Designing a minibinder for a ParE-like toxin

The target is a bacterial ParE-like toxin domain-containing protein.

Target sequence: MKHKTASSFWTCYQRLPLEIRNLADKNFKLLKTDPSYPSLQFKKVGKVWSVRVGSHYRAVATPIEGGFLWIWIGTHAQYDKLL

Starting binder sequence: SKKKYEKKVKENKKDVKKLVKKAKKDLVKKDLKKLKKQVKKIDKQRDKLKKIISRYDDSDDDDELFIEILINLVNLFNLRVKAEELYEKFKAQQ

Backbone model:
């Protein structure tokens, strides 16, 4: 299963607090080895996939051939407005 | 749904109009000019996204077009956030 990262994701990522960037990095490592780990809440929501990053953040992916393309990361409030 | 995407484009336009109205009231001329350059980028992205959405048909299961719409919605989001950050930066420097 492959995970690709769009430039749009990195634009969002660089605006995150350092603590949240570090947690995102840890969660993506865990996602690659154990996608069903409960605290990740990696799940399909409508046509997109979402993973939890800490108590207030989420990352969003779209499915692609053989994996996922990560396009966005931000707060839960921003997520509700985006989708 | 196509209507959902069209609504998000309209909401972006409203939010950017509000930001420009605040900026005209709050910012000095040179800073307002810089903010308006960023707003032009948002307008261009909004027009691009409108064209992409116009090709979308709810009855089609076109995953590629859906992904294209979503990526461009995220791009539009990032451009608006940058405009808001510029406004706050310029206001804070006054």
């Amino acid at each position: 299963m492959k995970h690709k990262t769009a430039s749009s994701f990195w634009t969002c990522y660089q605006r995150l607090p350092l603590e949240i960037r570090n947690l995102a990095d840890k969660n993506f490592k865990l996602l690659k080895t154990d996608p069903s780990y409960p605290s990740l809440q990696f799940k399909k929501v409508g046509k997109v996939w979402s993973v939890r990053v800490g108590s207030h953040y989420r990352a969003v992916a779209t499915p692609i051939e053989g994996g996922f393309l990560w396009i966005w990361i931000g707060t839960h409030a921003q997520y509700d407005k985006l989708l | 749904s196509k209507k959902k995407y069209e609504k998000k484009v309209k909401e972006n336009k409203k939010d950017v109009k509000k930001l420009v109205k605040k900026a005209k009231k709050d910012l000095v001329k040179k800073d307002l000019k810089k903010l308006k350059k960023q707003v032009k980028k948002i307008d261009k992205q909004r027009d691009k996204l409108k064209k992409i959405i116009s090709r979308y048909d709810d009855s089609d299961d076109d995953d590629e077009l859906f992904i294209e719409i979503l990526i461009n919605l995220v791009n539009l989001f990032n451009l608006r956030v940058k405009a808001e950050e510029l406004y706050e930066k310029f206001k804070a420097q006054q």

All structures and mutation effects described here are computed predictions, not measurements.

Is a design with V74H, N78Y and V81E predicted to bind more strongly? No, it appears far weaker and cannot be reliably placed on the target. In the binder's third helix, V74 nestles against target I71, W72 and L82, N78 hydrogen-bonds to target S8 and R15, and V81 touches that arginine. Bulkier rings may not fit, but no single mutation can be blamed. The starting design remains the incumbent, the best so far.

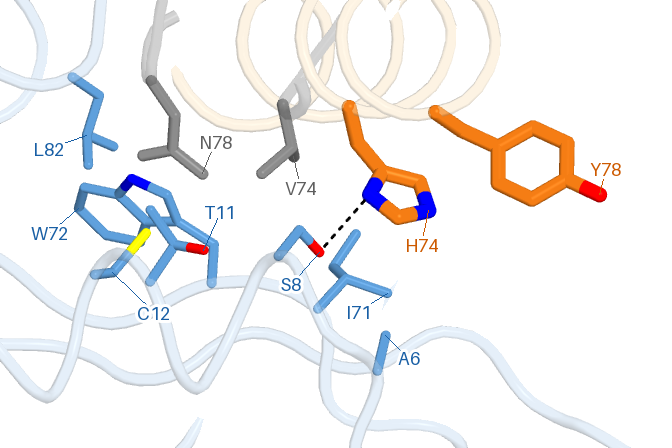
Binder V74H and N78Y near target S8, T11, I71 and W72, with old side chains gray, new ones orange and target residues blue. The close-ups each come from a single predicted structure, whose polar contacts are dashed; the text follows the consensus of the predictions, so the two can differ.

Do F66N and L73A qualify as an improvement? They don't; predicted binding goes down. In helix 3, F66 lies against target K47 and V48, and L73 grazes target L82. Neither smaller replacement keeps a lasting contact, so lost hydrophobic packing is a plausible cause.

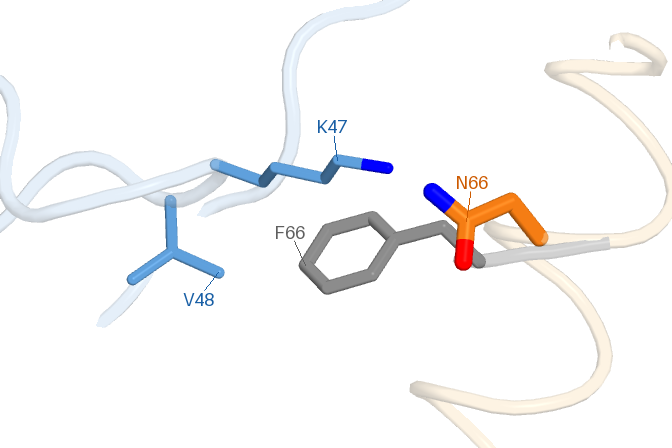
Binder F66N beside target K47 and V48.

Is L70M a good or bad idea? Good: predicted affinity rises, and this design becomes the incumbent. Midway along helix 3, leucine touches only target I71, whereas methionine also reaches V48, T62 and L83. The longer, flexible chain probably fills this largely hydrophobic patch better. The binder also shifts, giving up hydrogen bonds from helix 1 as its K50 meets target L83 and its N78 bonds to target W72.

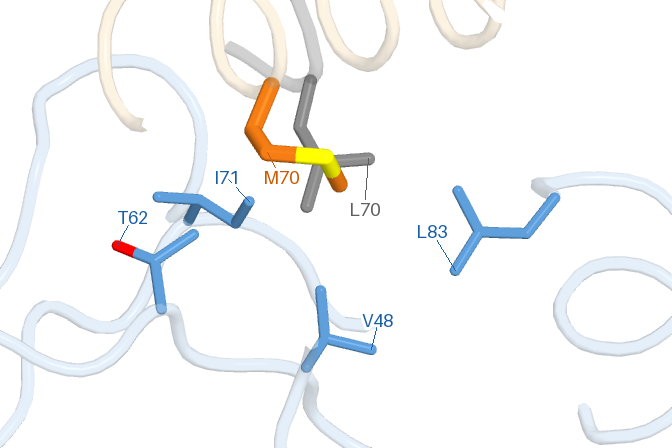
Binder L70M among target V48, T62, I71 and L83.

Does I67R strengthen or weaken the modelled complex? It does neither, so the incumbent stays. Arginine keeps this helix 3 position's contacts with target T62 and I64, adding L69 and a hydrogen bond to the P63 backbone. Losses elsewhere, including the bond from binder N78 to target W72, may offset those gains.

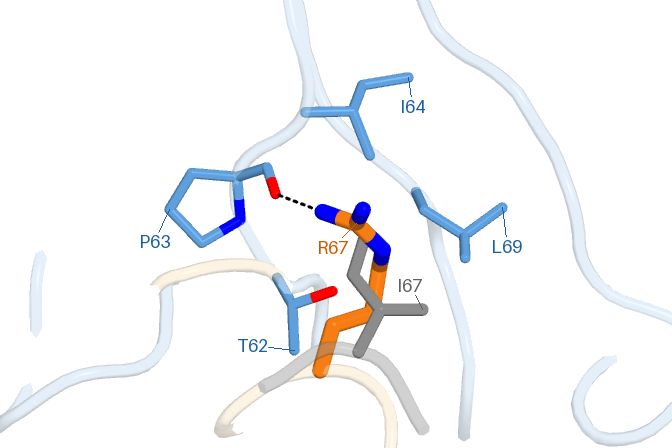
Binder I67R near target T62, P63, I64 and L69.

Is pairing I67R with N78R likely to hurt the interaction? Yes, it is predicted to. Binder R78 rests against target T11 and C12 but lacks asparagine's hydrogen bond to target W72. Since I67R alone is neutral, N78R is the likely liability, perhaps because it brings a long, positive side chain near target R15.

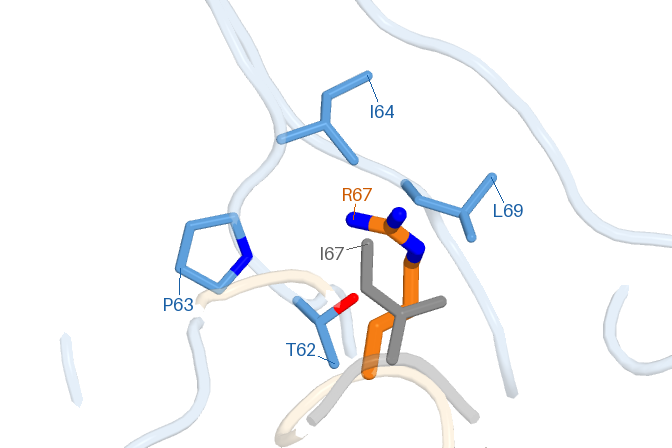
Binder I67R, from the double mutant, with target T62, I64 and L69.

Do I67R, N78R and K89E together push affinity up or down? Neither direction, by prediction, and the incumbent stays. Both arginines touch the same target residues as in the previous design. K89E, late in helix 3, seems to make up the deficit, although neither side chain there holds a target contact. Longer-range attraction to the positively charged target is one possibility.

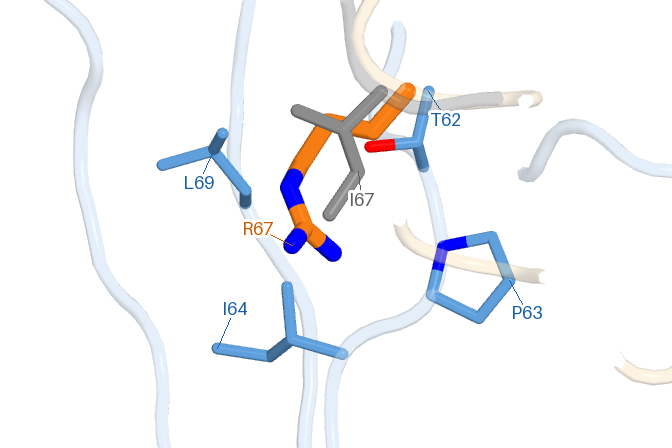
Binder I67R, from the triple mutant, with target T62, I64 and L69.

Is a design with F66P and F77D expected to bind more strongly? No, it appears weaker. Proline loses binder F66's contact with target K47 and may distort helix 3. F77 spans target W72, Q78, K81 and L82, while aspartate reaches only L82. The binder also shifts, and either mutation could be responsible.

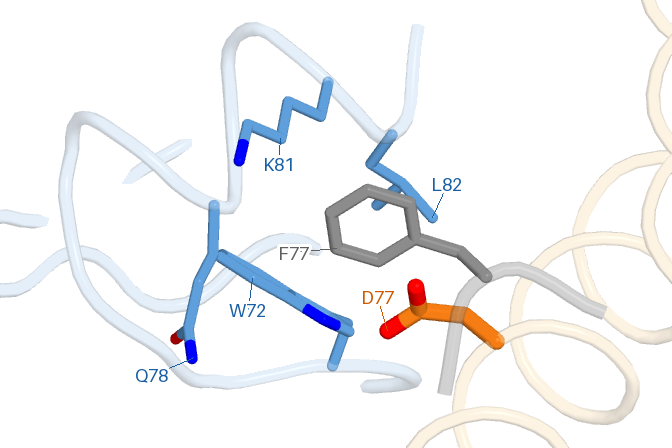
Binder F77D near target W72, Q78, K81 and L82.

If only improvements are kept, do I67E and K82E qualify? They do; predicted binding goes up, and both join L70M in the incumbent. Binder position 67 trades target T62 and I64 for L69. Farther along helix 3, E82 forms a salt bridge with target R15, where lysine had placed a like charge. That reversal is an appealing explanation, though neither mutation is tested alone.

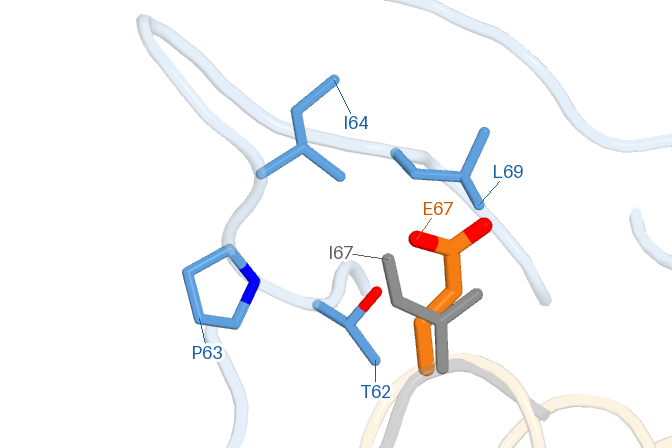
Binder I67E beside target T62, I64 and L69.

Are Y56F, E67K and L73R a good or bad idea? Neither, really: predicted binding holds steady, and none is kept. In the binder's loop, F56 loses tyrosine's hold on target K47. Binder K67 still touches target L69, and R73 gains a hydrogen bond to the target's L82 backbone. With helix 1 gaining contacts and helix 2 losing some, the changes may cancel.

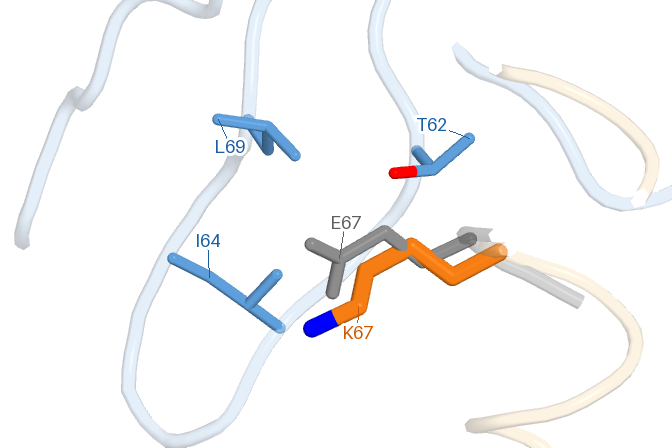
Binder E67K beside target T62, I64 and L69.

Do F77N and N78R strengthen or weaken the complex? They are predicted to weaken it. Binder N77 retains only target L82 from the ring's broad footprint, and R78 exchanges the hydrogen bond to target W72 for contact with T11. Either loss could matter, though N78R is already suspect.

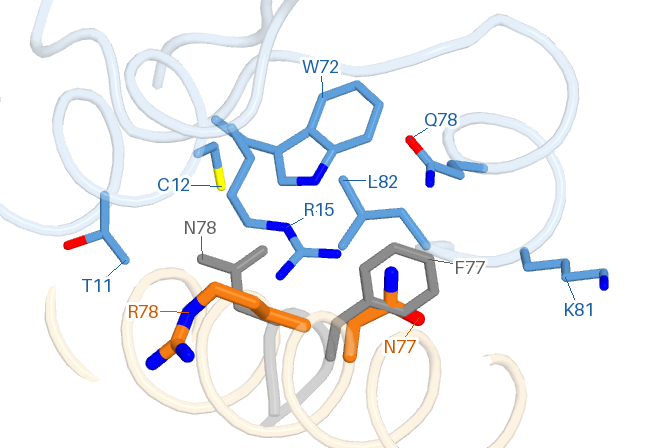
Binder F77N and N78R near target T11, R15, W72 and L82.

Are Y56D and E82Y likely to hurt? Yes, the computed interaction suffers. Binder D56 forms a salt bridge with target K47, but the backbone hydrogen bonds to that lysine from binder positions 53, 54 and 56 disappear. Binder Y82 merely leans on target R15 where glutamate paired with its charge. The new salt bridge apparently cannot cover these losses.

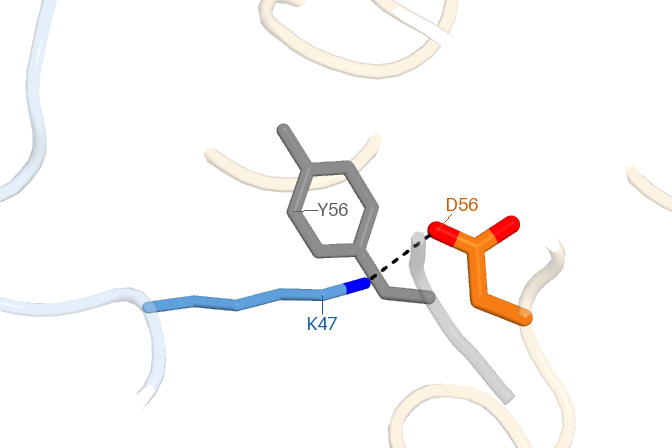
Binder Y56D next to target K47.

Does F77N alone push predicted affinity up or down? Neither, it seems, so the incumbent is unchanged. The position loses target W72, Q78 and K81, while binder V74 gains contact with target S8 and binder N78 bonds to that serine's backbone, possibly compensating. The ring looks dispensable, which points to N78R as the trouble when the two are combined.

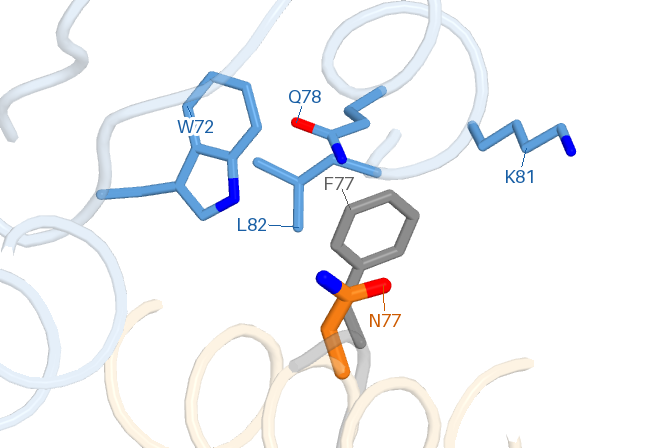
Binder F77N near target W72, Q78, K81 and L82.

Is a design with F66D, L73K and F77L predicted to bind more strongly? No, it appears far weaker. Binder D66 makes a salt bridge with target K47 but abandons V48, T62 and P63. Binder K73 bonds to the target's L82 backbone, and L77 keeps most of the ring's contacts. Losing F66 is a plausible cause, as every design replacing it fares worse, but it never changes alone.

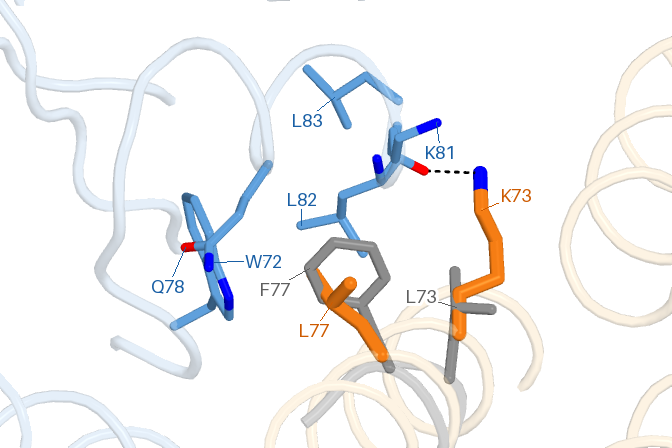
Binder F77L and L73K near target W72, Q78, L82 and L83.

Does F77D by itself earn a place in the incumbent? It doesn't; predicted binding is flat. Aspartate touches only target L82, and the salt bridges to target R15 are lost, but binder V74 and N78 again engage target S8. This suggests that proline is the problem in the F66P and F77D design, although the incumbent has changed since then.

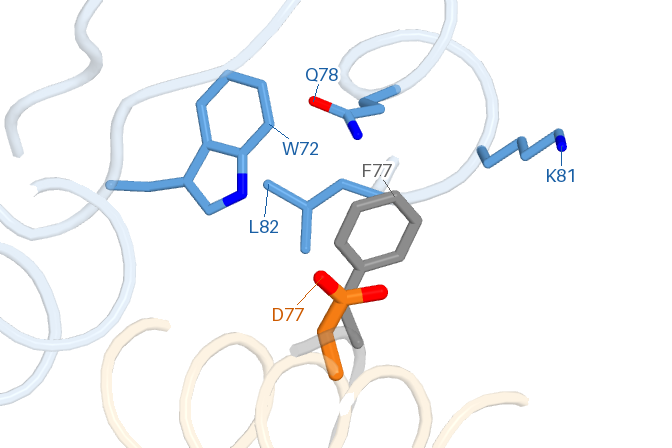
Binder F77D beside target W72, Q78, K81 and L82.

Is combining D60V, F77N and E85K a good or bad idea? Good: predicted affinity rises, and all three enter the incumbent. The contacts do not explain why. Binder loop position 60 has no lasting target contact before or after, and N77 behaves much as it does alone. In helix 3, K85 replaces a salt bridge to target R15 with a nearby like charge, and binder E82 loses its bridge too. Since F77N alone is neutral, the gain presumably needs at least one of its companions.

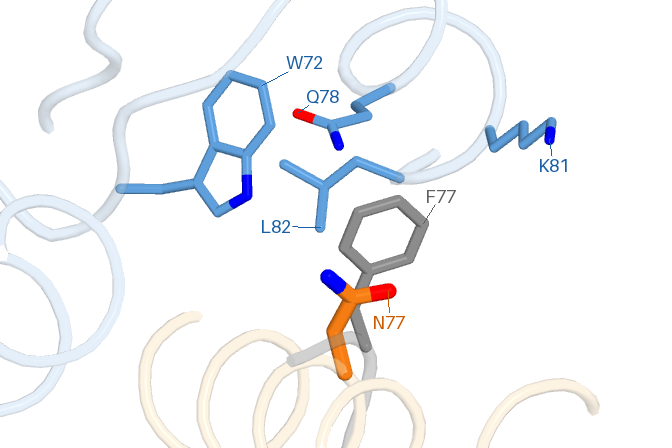
Binder F77N, from the triple mutant, with target W72, Q78, K81 and L82.

Do I53D and N78L strengthen or weaken the modelled complex? They weaken it greatly, leaving no dependable binding arrangement. In helix 2, I53 touches target L83 and bonds through its backbone to target K47, while binder N78 hydrogen-bonds to target S8 and R15. Aspartate puts charge at a hydrophobic contact, and leucine's side chain cannot hydrogen-bond, so either could do the damage.

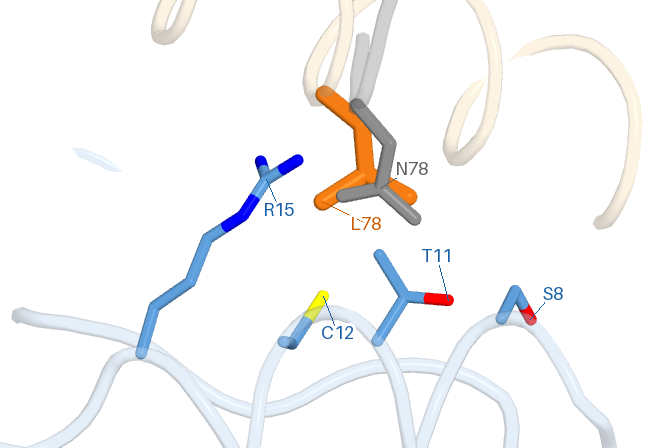
Binder N78L near target S8, T11, C12 and R15.

Is K50V likely to hurt the interaction? Yes, predicted binding falls sharply, and the binder's placement becomes uncertain. From helix 2, K50 lies along target L83 and hydrogen-bonds to the target's K81 backbone. Valine has neither the reach nor the amino group, which probably explains why this single mutation costs so much.

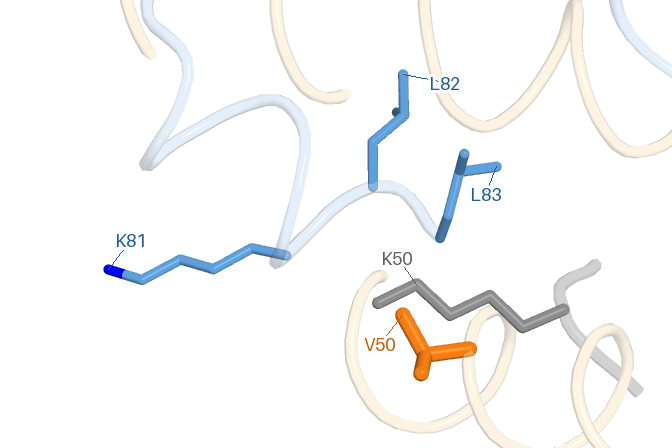
Binder K50V beside target K81, L82 and L83.

The best design overall carries D60V, I67E, L70M, F77N, K82E and E85K. It is predicted to bind far better than the starting design, with a confidently modelled interface.

Final binder sequence: SKKKYEKKVKENKKDVKKLVKKAKKDLVKKDLKKLKKQVKKIDKQRDKLKKIISRYDDSVDDDELFEEIMINLVNLNNLRVEAEKLYEKFKAQQ

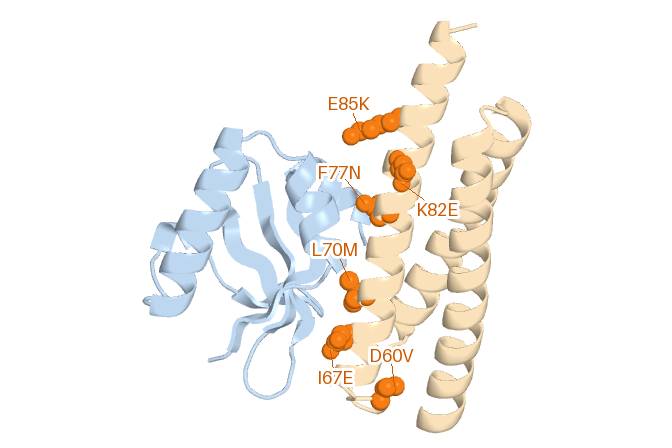
The whole final complex, with the target pale blue, the binder pale orange and side chains that differ from the start as orange spheres.

Against this target, the predictions favor a hydrophobic face on helix 3, with F66, M70 and V74 covering the patch around target V48, T62, I71 and W72. They also favor lysine at binder position 50, reaching the target's C-terminal end, and a small hydrogen-bonding asparagine at 78, beside target S8 and R15. Binder backbone at 53, 54 and 56 holds target K47. The evidence is most direct for M70 and K50, each tested by a single mutation.

Binder position 67 accepts either charge, and 77 tolerates small polar side chains. Salt bridges to target R15 appear optional. The predictions argue against shortening K50 to valine and, less directly, against larger or nonpolar residues at 78 and against trading the ring at 66 for a polar residue or proline, even when a new salt bridge is on offer.